Engineer: The target is ribosome association toxin RatA from unclassified Porticoccaceae: MVCSMSVVSVSREINTSKSALWQLISSEGNLEKFHPFCKKNEVISWSGKTSEDKLTYLNNRTFIRKWNSWEESNGYTLTISNTRFSADVDWSITGNTKKSSITISIRPNFLPNNPIAQWFAFNLLIKHRLRNYLDHVLTGLNDFLITDTKVSANQYGVHPWFS

The starting binder is a nanobody, numbered sequentially along its chain: EVQLQASGGGLVQPGGSLRLSCAASGITDDLNFRSWYRQAPGKQREVVATIFVTGTTAYQDSVEGRFTISRDMAKNTVYLQMNSLKPEDTAVYFCNAEVIDIVFSEYWGQGTQVTVSS

Structure prediction before any mutation:
């Protein structure tokens, strides 16, 4: 059973330019400005498609992000992982000088030991947890871009996996 | 942190019944799946039945209709009722618990022998 064939995507329209959105998401340590579950975002290397950083969540869970592609002004892809979990993540943006849109897509790359239950795990639990997570992240992104105010820890509520 | 205690195995005649139990202790709030696996001599371990935290169940084709997985939420115990037992069901049975989280965790109980002999 291959959970990696299932993707969770959330999109958000933002009343700010594509350039402003890109400048934020392409900057070192950006998660600390807008990500409501980020405790620390430490850069290991920052070199486009070979960039790497570390994300520490509020509950001290720590993951490494390794970039796979980098399309200037349009988005990038990365793998986020630790010893037991990995996922492929796509950040894709569109827009103009006045408005923009961002889609974040996550595809978990793990195979549960129980193939009987893999579909139920994804569709009844994992999908909803990830969608809620992405919605909060994108709400934080929007609020930071509009107000220029750093998003506080758990500003939109706690998350079972990250808080 | 999670400990699983399996029990209830034994020797039965074909057509007989057994009920296996798997008690969980420790930090059990996040157990999303509880499962029974079995391993026959010379075979690989295979999943037999699973119960999801919502109560949804799923079974291996060869046991569907004969085996029933259930749980007692108050005792944090999962059961496998095995009816109409066949010699092919002879195996060591193991209980398993899984947490589906960003940090995936899996826990195993000790095996309990089920022998169906004619």
């Amino acid at each position: 059973m291959v959970c990696s064939m299932s993707v969770v995507s959330v999109s958000r329209e933002i009343n700010t330019s594509k350039s402003a959105l890109w400048q934020l998401i392409s900057s070192e340590g950006n998660l600390e400005k807008f990500h409501p579950f980020c405790k620390k975002n430490e850069v290991i290397s920052w070199s486009g498609k070979t960039s790497e950083d570390k994300l520490t969540y509020l509950n001290n869970r720590t993951f490494i992000r390794k970039w796979n592609s980098w399309e200037e002004s349009n988005g990038y892809t990365l793998t986020i992982s630790n010893t037991r979990f990995s996922a492929d993540v796509d950040w894709s943006i569109t827009g103009n000088t006045k408005k923009s849109s961002i889609t974040i897509s996550i595809r978990p790359n793990f195979l549960p030991n129980n193939p009987i239950a893999q579909w139920f795990a994804f569709n009844l639990l994992i999908k909803h947890r990830l969608r809620n997570y992405l919605d909060h992240v994108l709400t934080g992104l929007n609020d930071f871009l509009i107000t220029d105010t750093k998003v506080s820890a758990n500003q939109y509520g706690v998350h079972p996996w990250f808080s | 942190e999670v400990q699983l205690q399996a029990s209830g195995g034994g020797l039965v005649q074909p057509g007989g019944s057994l009920r296996l139990s798997c008690a969980a202790s420790g930090i059990t709030d996040d157990l999303n799946f509880r499962s029974w696996y079995r391993q026959a001599p010379g075979k690989q371990r295979e999943v037999v039945a699973t119960i999801f935290v919502t109560g949804t169940t799923a079974y291996q084709d060869s046991v569907e209709g004969r085996f029933t997985i259930s749980r007692d939420m108050a005792k944090n115990t999962v059961y496998l009722q095995m009816n109409s037992l066949k010699p092919e069901d002879t195996a060591v049975y193991f209980c398993n618990a899984e947490v589906i989280d960003i940090v995936f965790s899996e826990y195993w109980g000790q095996g309990t022998q089920v022998t169906v002999s004619s």

What is the site like?

Analyst: The target offers a hydrophobic helical stretch from Ile116 to Ile126, strands bearing Arg61, Phe63 and Phe85, and loops bearing Arg84, Phe110, Pro112, Asn114, Trp161 and Phe162. Every structure and outcome here is a model's prediction, not a measurement.

Engineer: Following p.Phe52Ala and p.Ile100Val, how does the binder compare with the start?

Analyst: It is predicted to bind worse. In CDR2, Phe52 rests on the target's Leu124; in CDR3, Ile100 meets its Leu125 and Ile126. The variant has no reliable placement, perhaps because smaller side chains cover less of the helix.

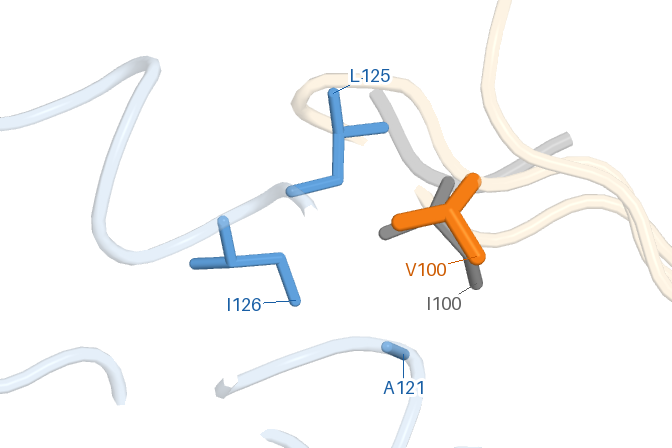
p.Ile100Val near the target's Leu125 and Ile126, with the old side chain gray, the new orange and target residues blue. Here and below, any dashes link polar atoms that lie close in one sampled model; the text counts only contacts that most of the models share.

Engineer: Is binding diminished with p.Thr56Leu and p.Ile100Val?

Analyst: No, predicted binding is about level, so the start stays the running best. CDR2's Thr56 lies against the target's Phe120, which leucine only grazes. Val100 keeps isoleucine's contacts, suggesting the earlier loss came from Ala52.

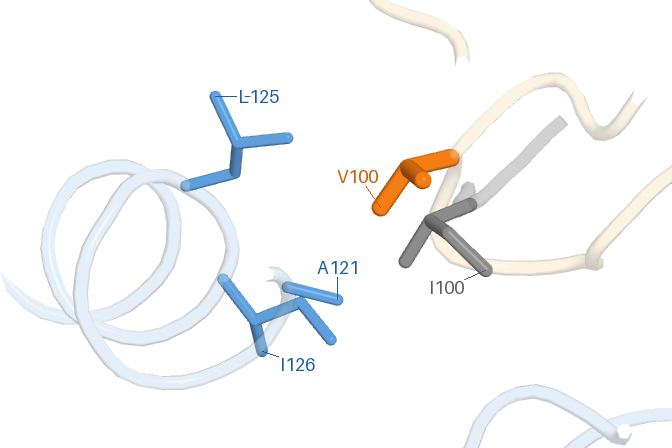
p.Ile100Val beside the target's Ala121, Leu125 and Ile126.

Engineer: After p.Ile100Tyr and p.Phe104Trp, does it attach better?

Analyst: No, less well in the model. CDR3's Phe104 makes a backbone hydrogen bond to the target's Arg84. The variant's position is uncertain; larger rings may crowd that bond or the helix.

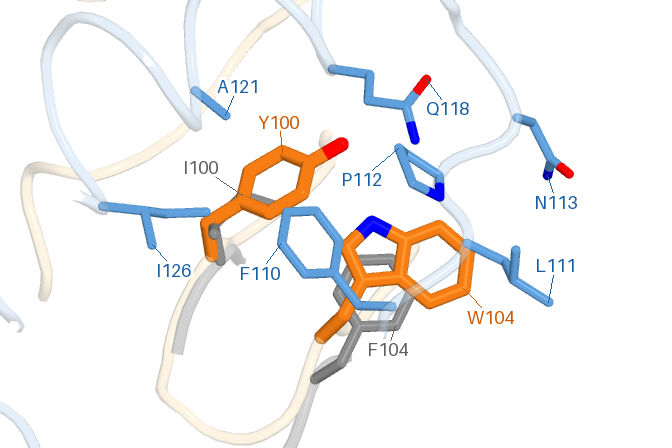
p.Ile100Tyr and p.Phe104Trp near the target's Phe110, Pro112 and Ile126.

Engineer: Suppose we introduce p.Tyr59Phe and p.Asp101Gln?

Analyst: Predicted binding weakens, with no settled arrangement. CDR2's Tyr59 only brushes the target's Ile116, whereas CDR3's Asp101 forms a salt bridge with its Arg61 and touches Trp161. Losing that charge is the likelier cause.

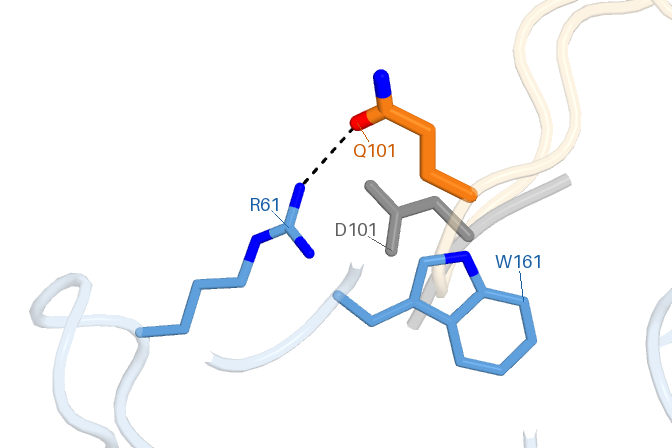
p.Asp101Gln beside the target's Arg61 and Trp161.

Engineer: How would you categorise p.Phe52Val with p.Asp101Met?

Analyst: Affinity-reducing, as predicted. The model cannot place it confidently. The ring against the target's Leu124 and the charge facing its Arg61 both go, and either could matter.

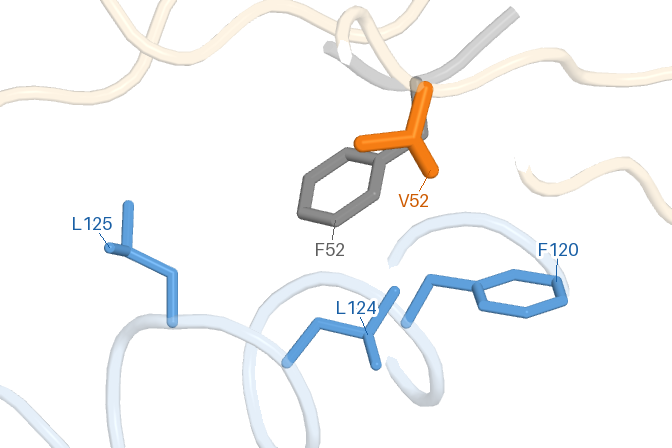
p.Phe52Val near the target's Phe120, Leu124 and Leu125.

Engineer: What's the likely effect of p.Phe33Ile and p.Glu98Leu?

Analyst: A predicted loss in binding. CDR1's Phe33 sits on the target's Ala117, and CDR3's Glu98 skims its Asn113 and Asn114. No dependable complex emerges, and these contacts don't explain why.

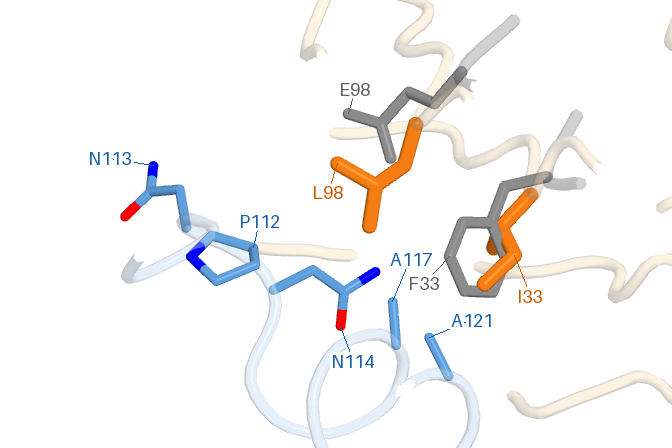
p.Phe33Ile and p.Glu98Leu near the target's Asn113, Asn114 and Ala117.

Engineer: How does p.Phe33Ile with p.Thr56Pro compare?

Analyst: It is predicted to bind better and becomes the running best. Ile33 keeps the contact with the target's Ala117, while Pro56 trades Phe120 for a light touch on Leu124. Proline may stiffen CDR2, but neither replacement can claim the gain alone.

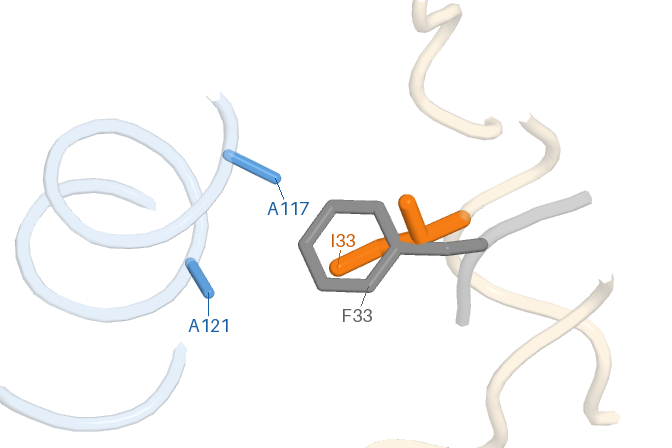
p.Phe33Ile beside the target's Ala117 and Ala121.

Engineer: Do p.Asp101Asn and p.Glu106Asp diminish binding?

Analyst: Yes, in the prediction, which finds no firm placement. Asparagine keeps aspartate's shape but lacks the charge for the target's Arg61. Shortening CDR3's Glu106 may also cost its hydrogen bond to the target's Asn113.

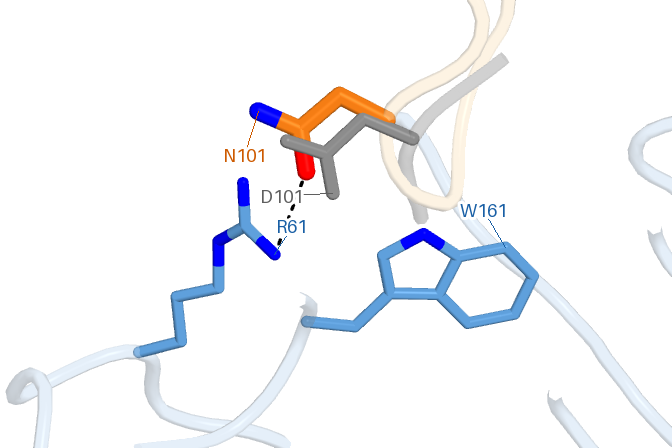
p.Asp101Asn beside the target's Arg61 and Trp161.

Engineer: Does it attach better after p.Pro56Val and p.Ile102Gln?

Analyst: No, it is predicted to attach far less well. Pro56 is marginal at the interface, but CDR3's Ile102 nestles among the target's Arg61, Phe63, Phe85, Trp161 and Phe162. The fit becomes uncertain, plausibly because a polar amide suits that aromatic pocket poorly.

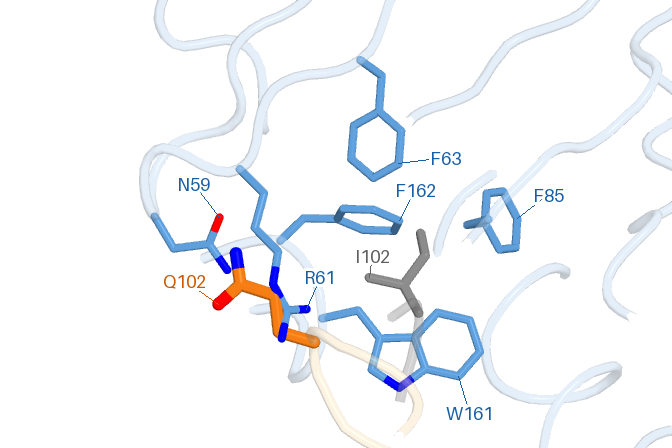
p.Ile102Gln, laid onto the earlier design's pose, among the target's Phe63, Phe85, Trp161 and Phe162.

Engineer: What would happen with p.Val103Ile and p.Phe104Ile?

Analyst: Little change in predicted binding, so the running best stands. CDR3's residue 103 meets the target's Arg84 either way. Ile104 loses the backbone bond to Arg84 and contact with Ile126, but keeps Phe110 and reaches Pro112, which may compensate.

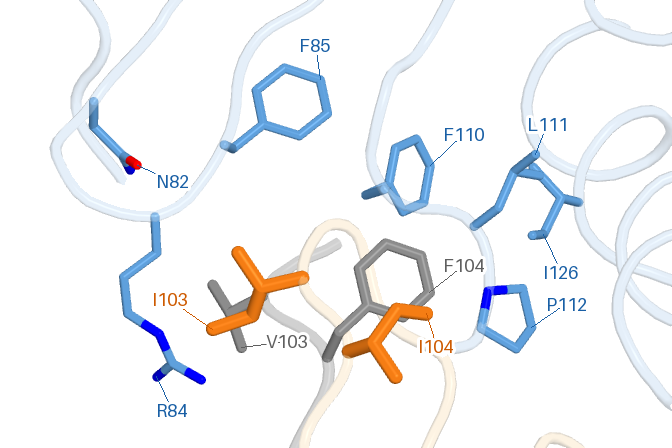
p.Val103Ile and p.Phe104Ile near the target's Arg84, Phe110 and Pro112.

Engineer: Which category fits p.Thr54Leu with p.Asp101Ile?

Analyst: Strongly affinity-reducing in the model, with no trustworthy pose. CDR2's Thr54 only grazes the target's Leu124, so I suspect Ile101, which offers its Arg61 a hydrocarbon in place of an acid.

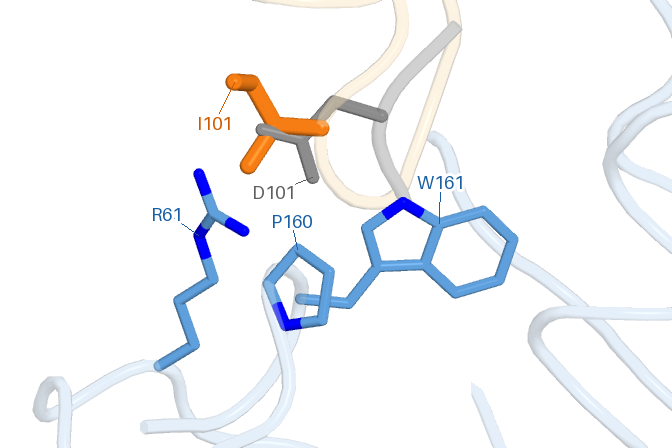
p.Asp101Ile beside the target's Arg61 and Trp161.

Engineer: What should I expect from p.Phe52Tyr and p.Ile102Thr?

Analyst: A large predicted loss, leaving the placement unresolved. In the running best, Phe52 covers the target's Ala117, Phe120 and Ala121, and Ile102 occupies the aromatic pocket. Both replacements bring a hydroxyl to a greasy surface, where burying it is probably costly.

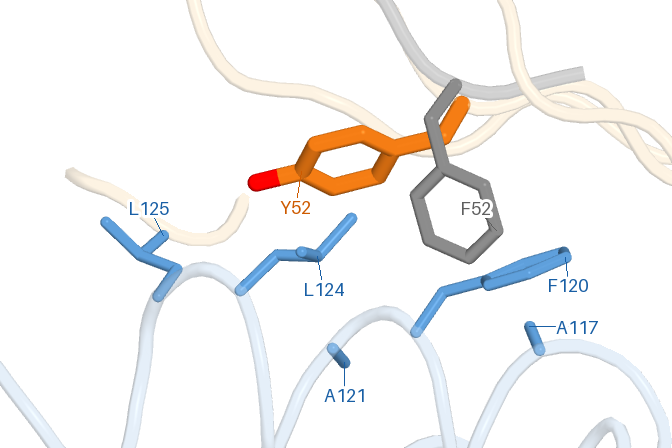
p.Phe52Tyr near the target's Ala117, Phe120 and Ala121.

Engineer: Following p.Phe104Trp and p.Ser105Gly, how does binding compare?

Analyst: It is predicted to be worse. Trp104 still meets the target's Phe110 but gives up Ile126 and the Arg84 bond. CDR3's residue 105 makes no lasting contact either way. Tryptophan may be too bulky, though glycine could also loosen the loop.

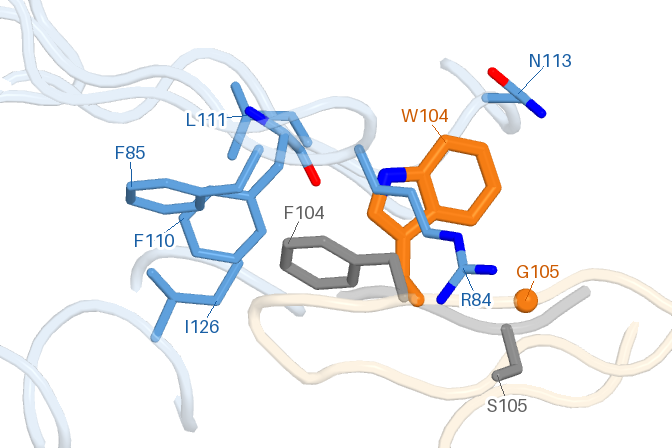
p.Phe104Trp and p.Ser105Gly near the target's Arg84, Phe110 and Ile126.

Engineer: Is binding diminished with p.Glu98Leu and p.Ile100Val?

Analyst: No, predicted binding is enhanced, and this becomes the running best. Leu98 settles against the target's Pro112, which glutamate only skimmed, and Val100 adds Ala121 to Leu125 and Ile126. Nearby, the binder's Ile33 gains Phe120 and Ala121 and its Thr50 gains Phe120, while its Phe52 loses Ala117 and Ala121 and its Val47 loses Pro115. Hydrophobic repacking may explain the gain. Ile33 and Leu98 fared worse together earlier, so their surroundings seem to matter.

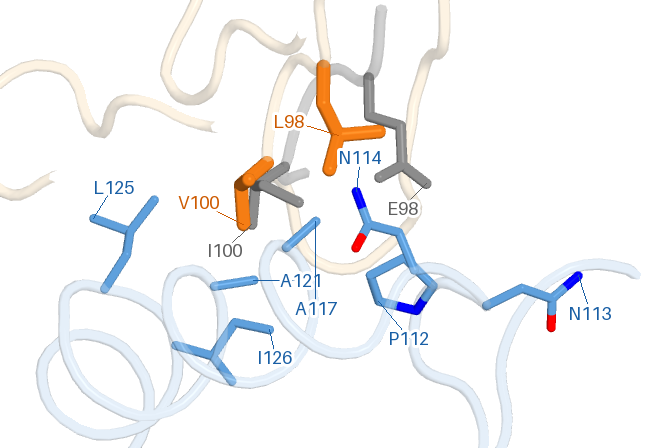
p.Glu98Leu and p.Ile100Val near the target's Pro112, Ala121, Leu125 and Ile126.

Engineer: After p.Ile51Leu and p.Phe52Tyr, does it attach better?

Analyst: No, far less well by prediction, and it cannot be placed reliably. CDR2's Ile51 only brushes the target's Phe120, while Phe52 lies on Phe120 and Leu124. The hydroxyl is again suspect, although Leu51 could shift the loop.

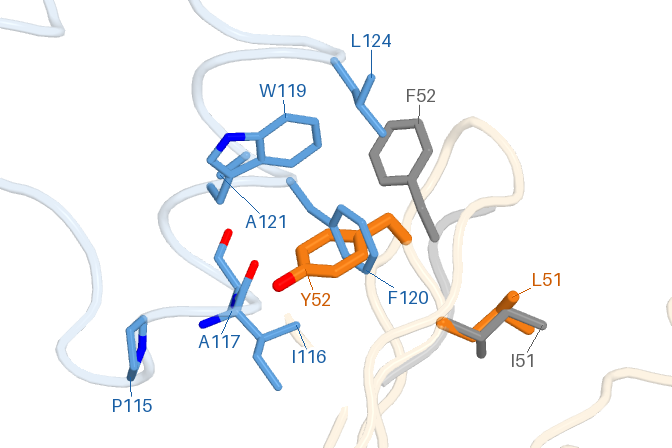
p.Ile51Leu and p.Phe52Tyr, laid onto the earlier design's pose, near the target's Phe120 and Leu124.

Engineer: Suppose p.Ala58Gly and p.Val103Ile go in?

Analyst: Predicted binding improves, giving a new running best. Ile103 keeps the target's Arg84 and reaches Phe85. In CDR2, Gly58 only skims Ile116 and Phe120, where alanine pressed on Ile116. The binder's Thr50 gains Ala117, and its Asp101 loses a hydrogen bond to Trp161. Extra reach and a closer CDR2 may both help, but their shares are unclear.

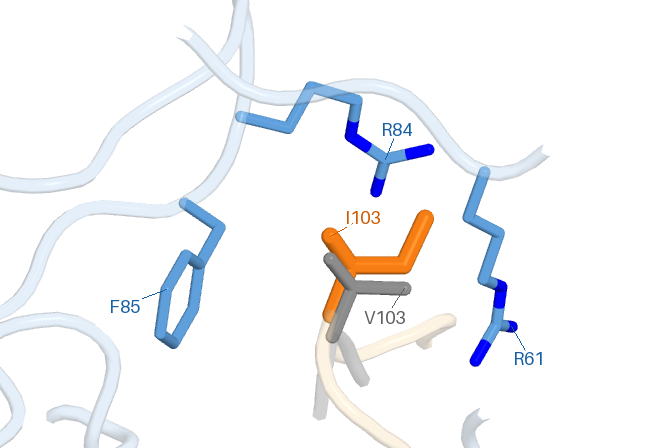
p.Val103Ile beside the target's Arg61, Arg84 and Phe85.

Engineer: Which design is best overall?

Analyst: That one, carrying p.Phe33Ile, p.Thr56Pro, p.Ala58Gly, p.Glu98Leu, p.Ile100Val and p.Val103Ile. It is predicted to bind far better than the start, with moderate confidence in its interface: EVQLQASGGGLVQPGGSLRLSCAASGITDDLNIRSWYRQAPGKQREVVATIFVTGPTGYQDSVEGRFTISRDMAKNTVYLQMNSLKPEDTAVYFCNALVVDIIFSEYWGQGTQVTVSS

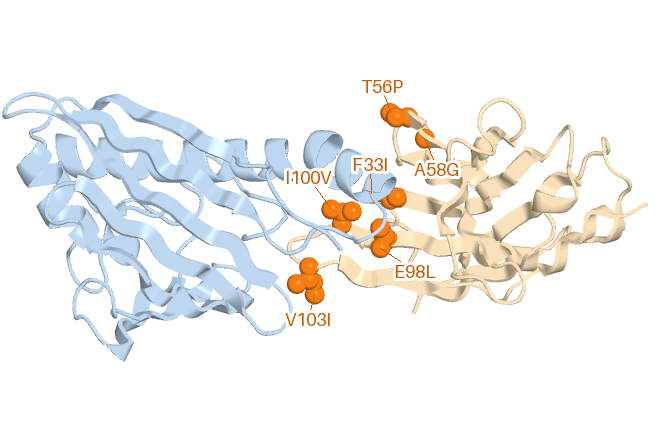
The final complex, with the target pale blue, the binder pale orange and side chains that differ from the start as orange spheres.

Engineer: What does this target want from a binder?

Analyst: The predictions favor an acid at binder position 101 for the target's Arg61, isoleucine at 102 for the aromatic pocket, and phenylalanine at 52 against the helix. Every design replacing one of these fares worse, though always with a second replacement present.

Around them, the favored side chains are aliphatic: Ile33 and Val100 against the helix, Leu98 against Pro112, and Ile103 against Arg84 and Phe85. Pro56 and Gly58 accompany gains in CDR2, and position 104 accepts phenylalanine or isoleucine beside Phe110. The binder's Ser35, Tyr37 and Thr50 supply hydrogen bonds to the target's Asn114, though none is varied here.

The predictions argue against removing the charge at 101, polar groups at 102, a smaller or hydroxylated residue at 52, and tryptophan at 104.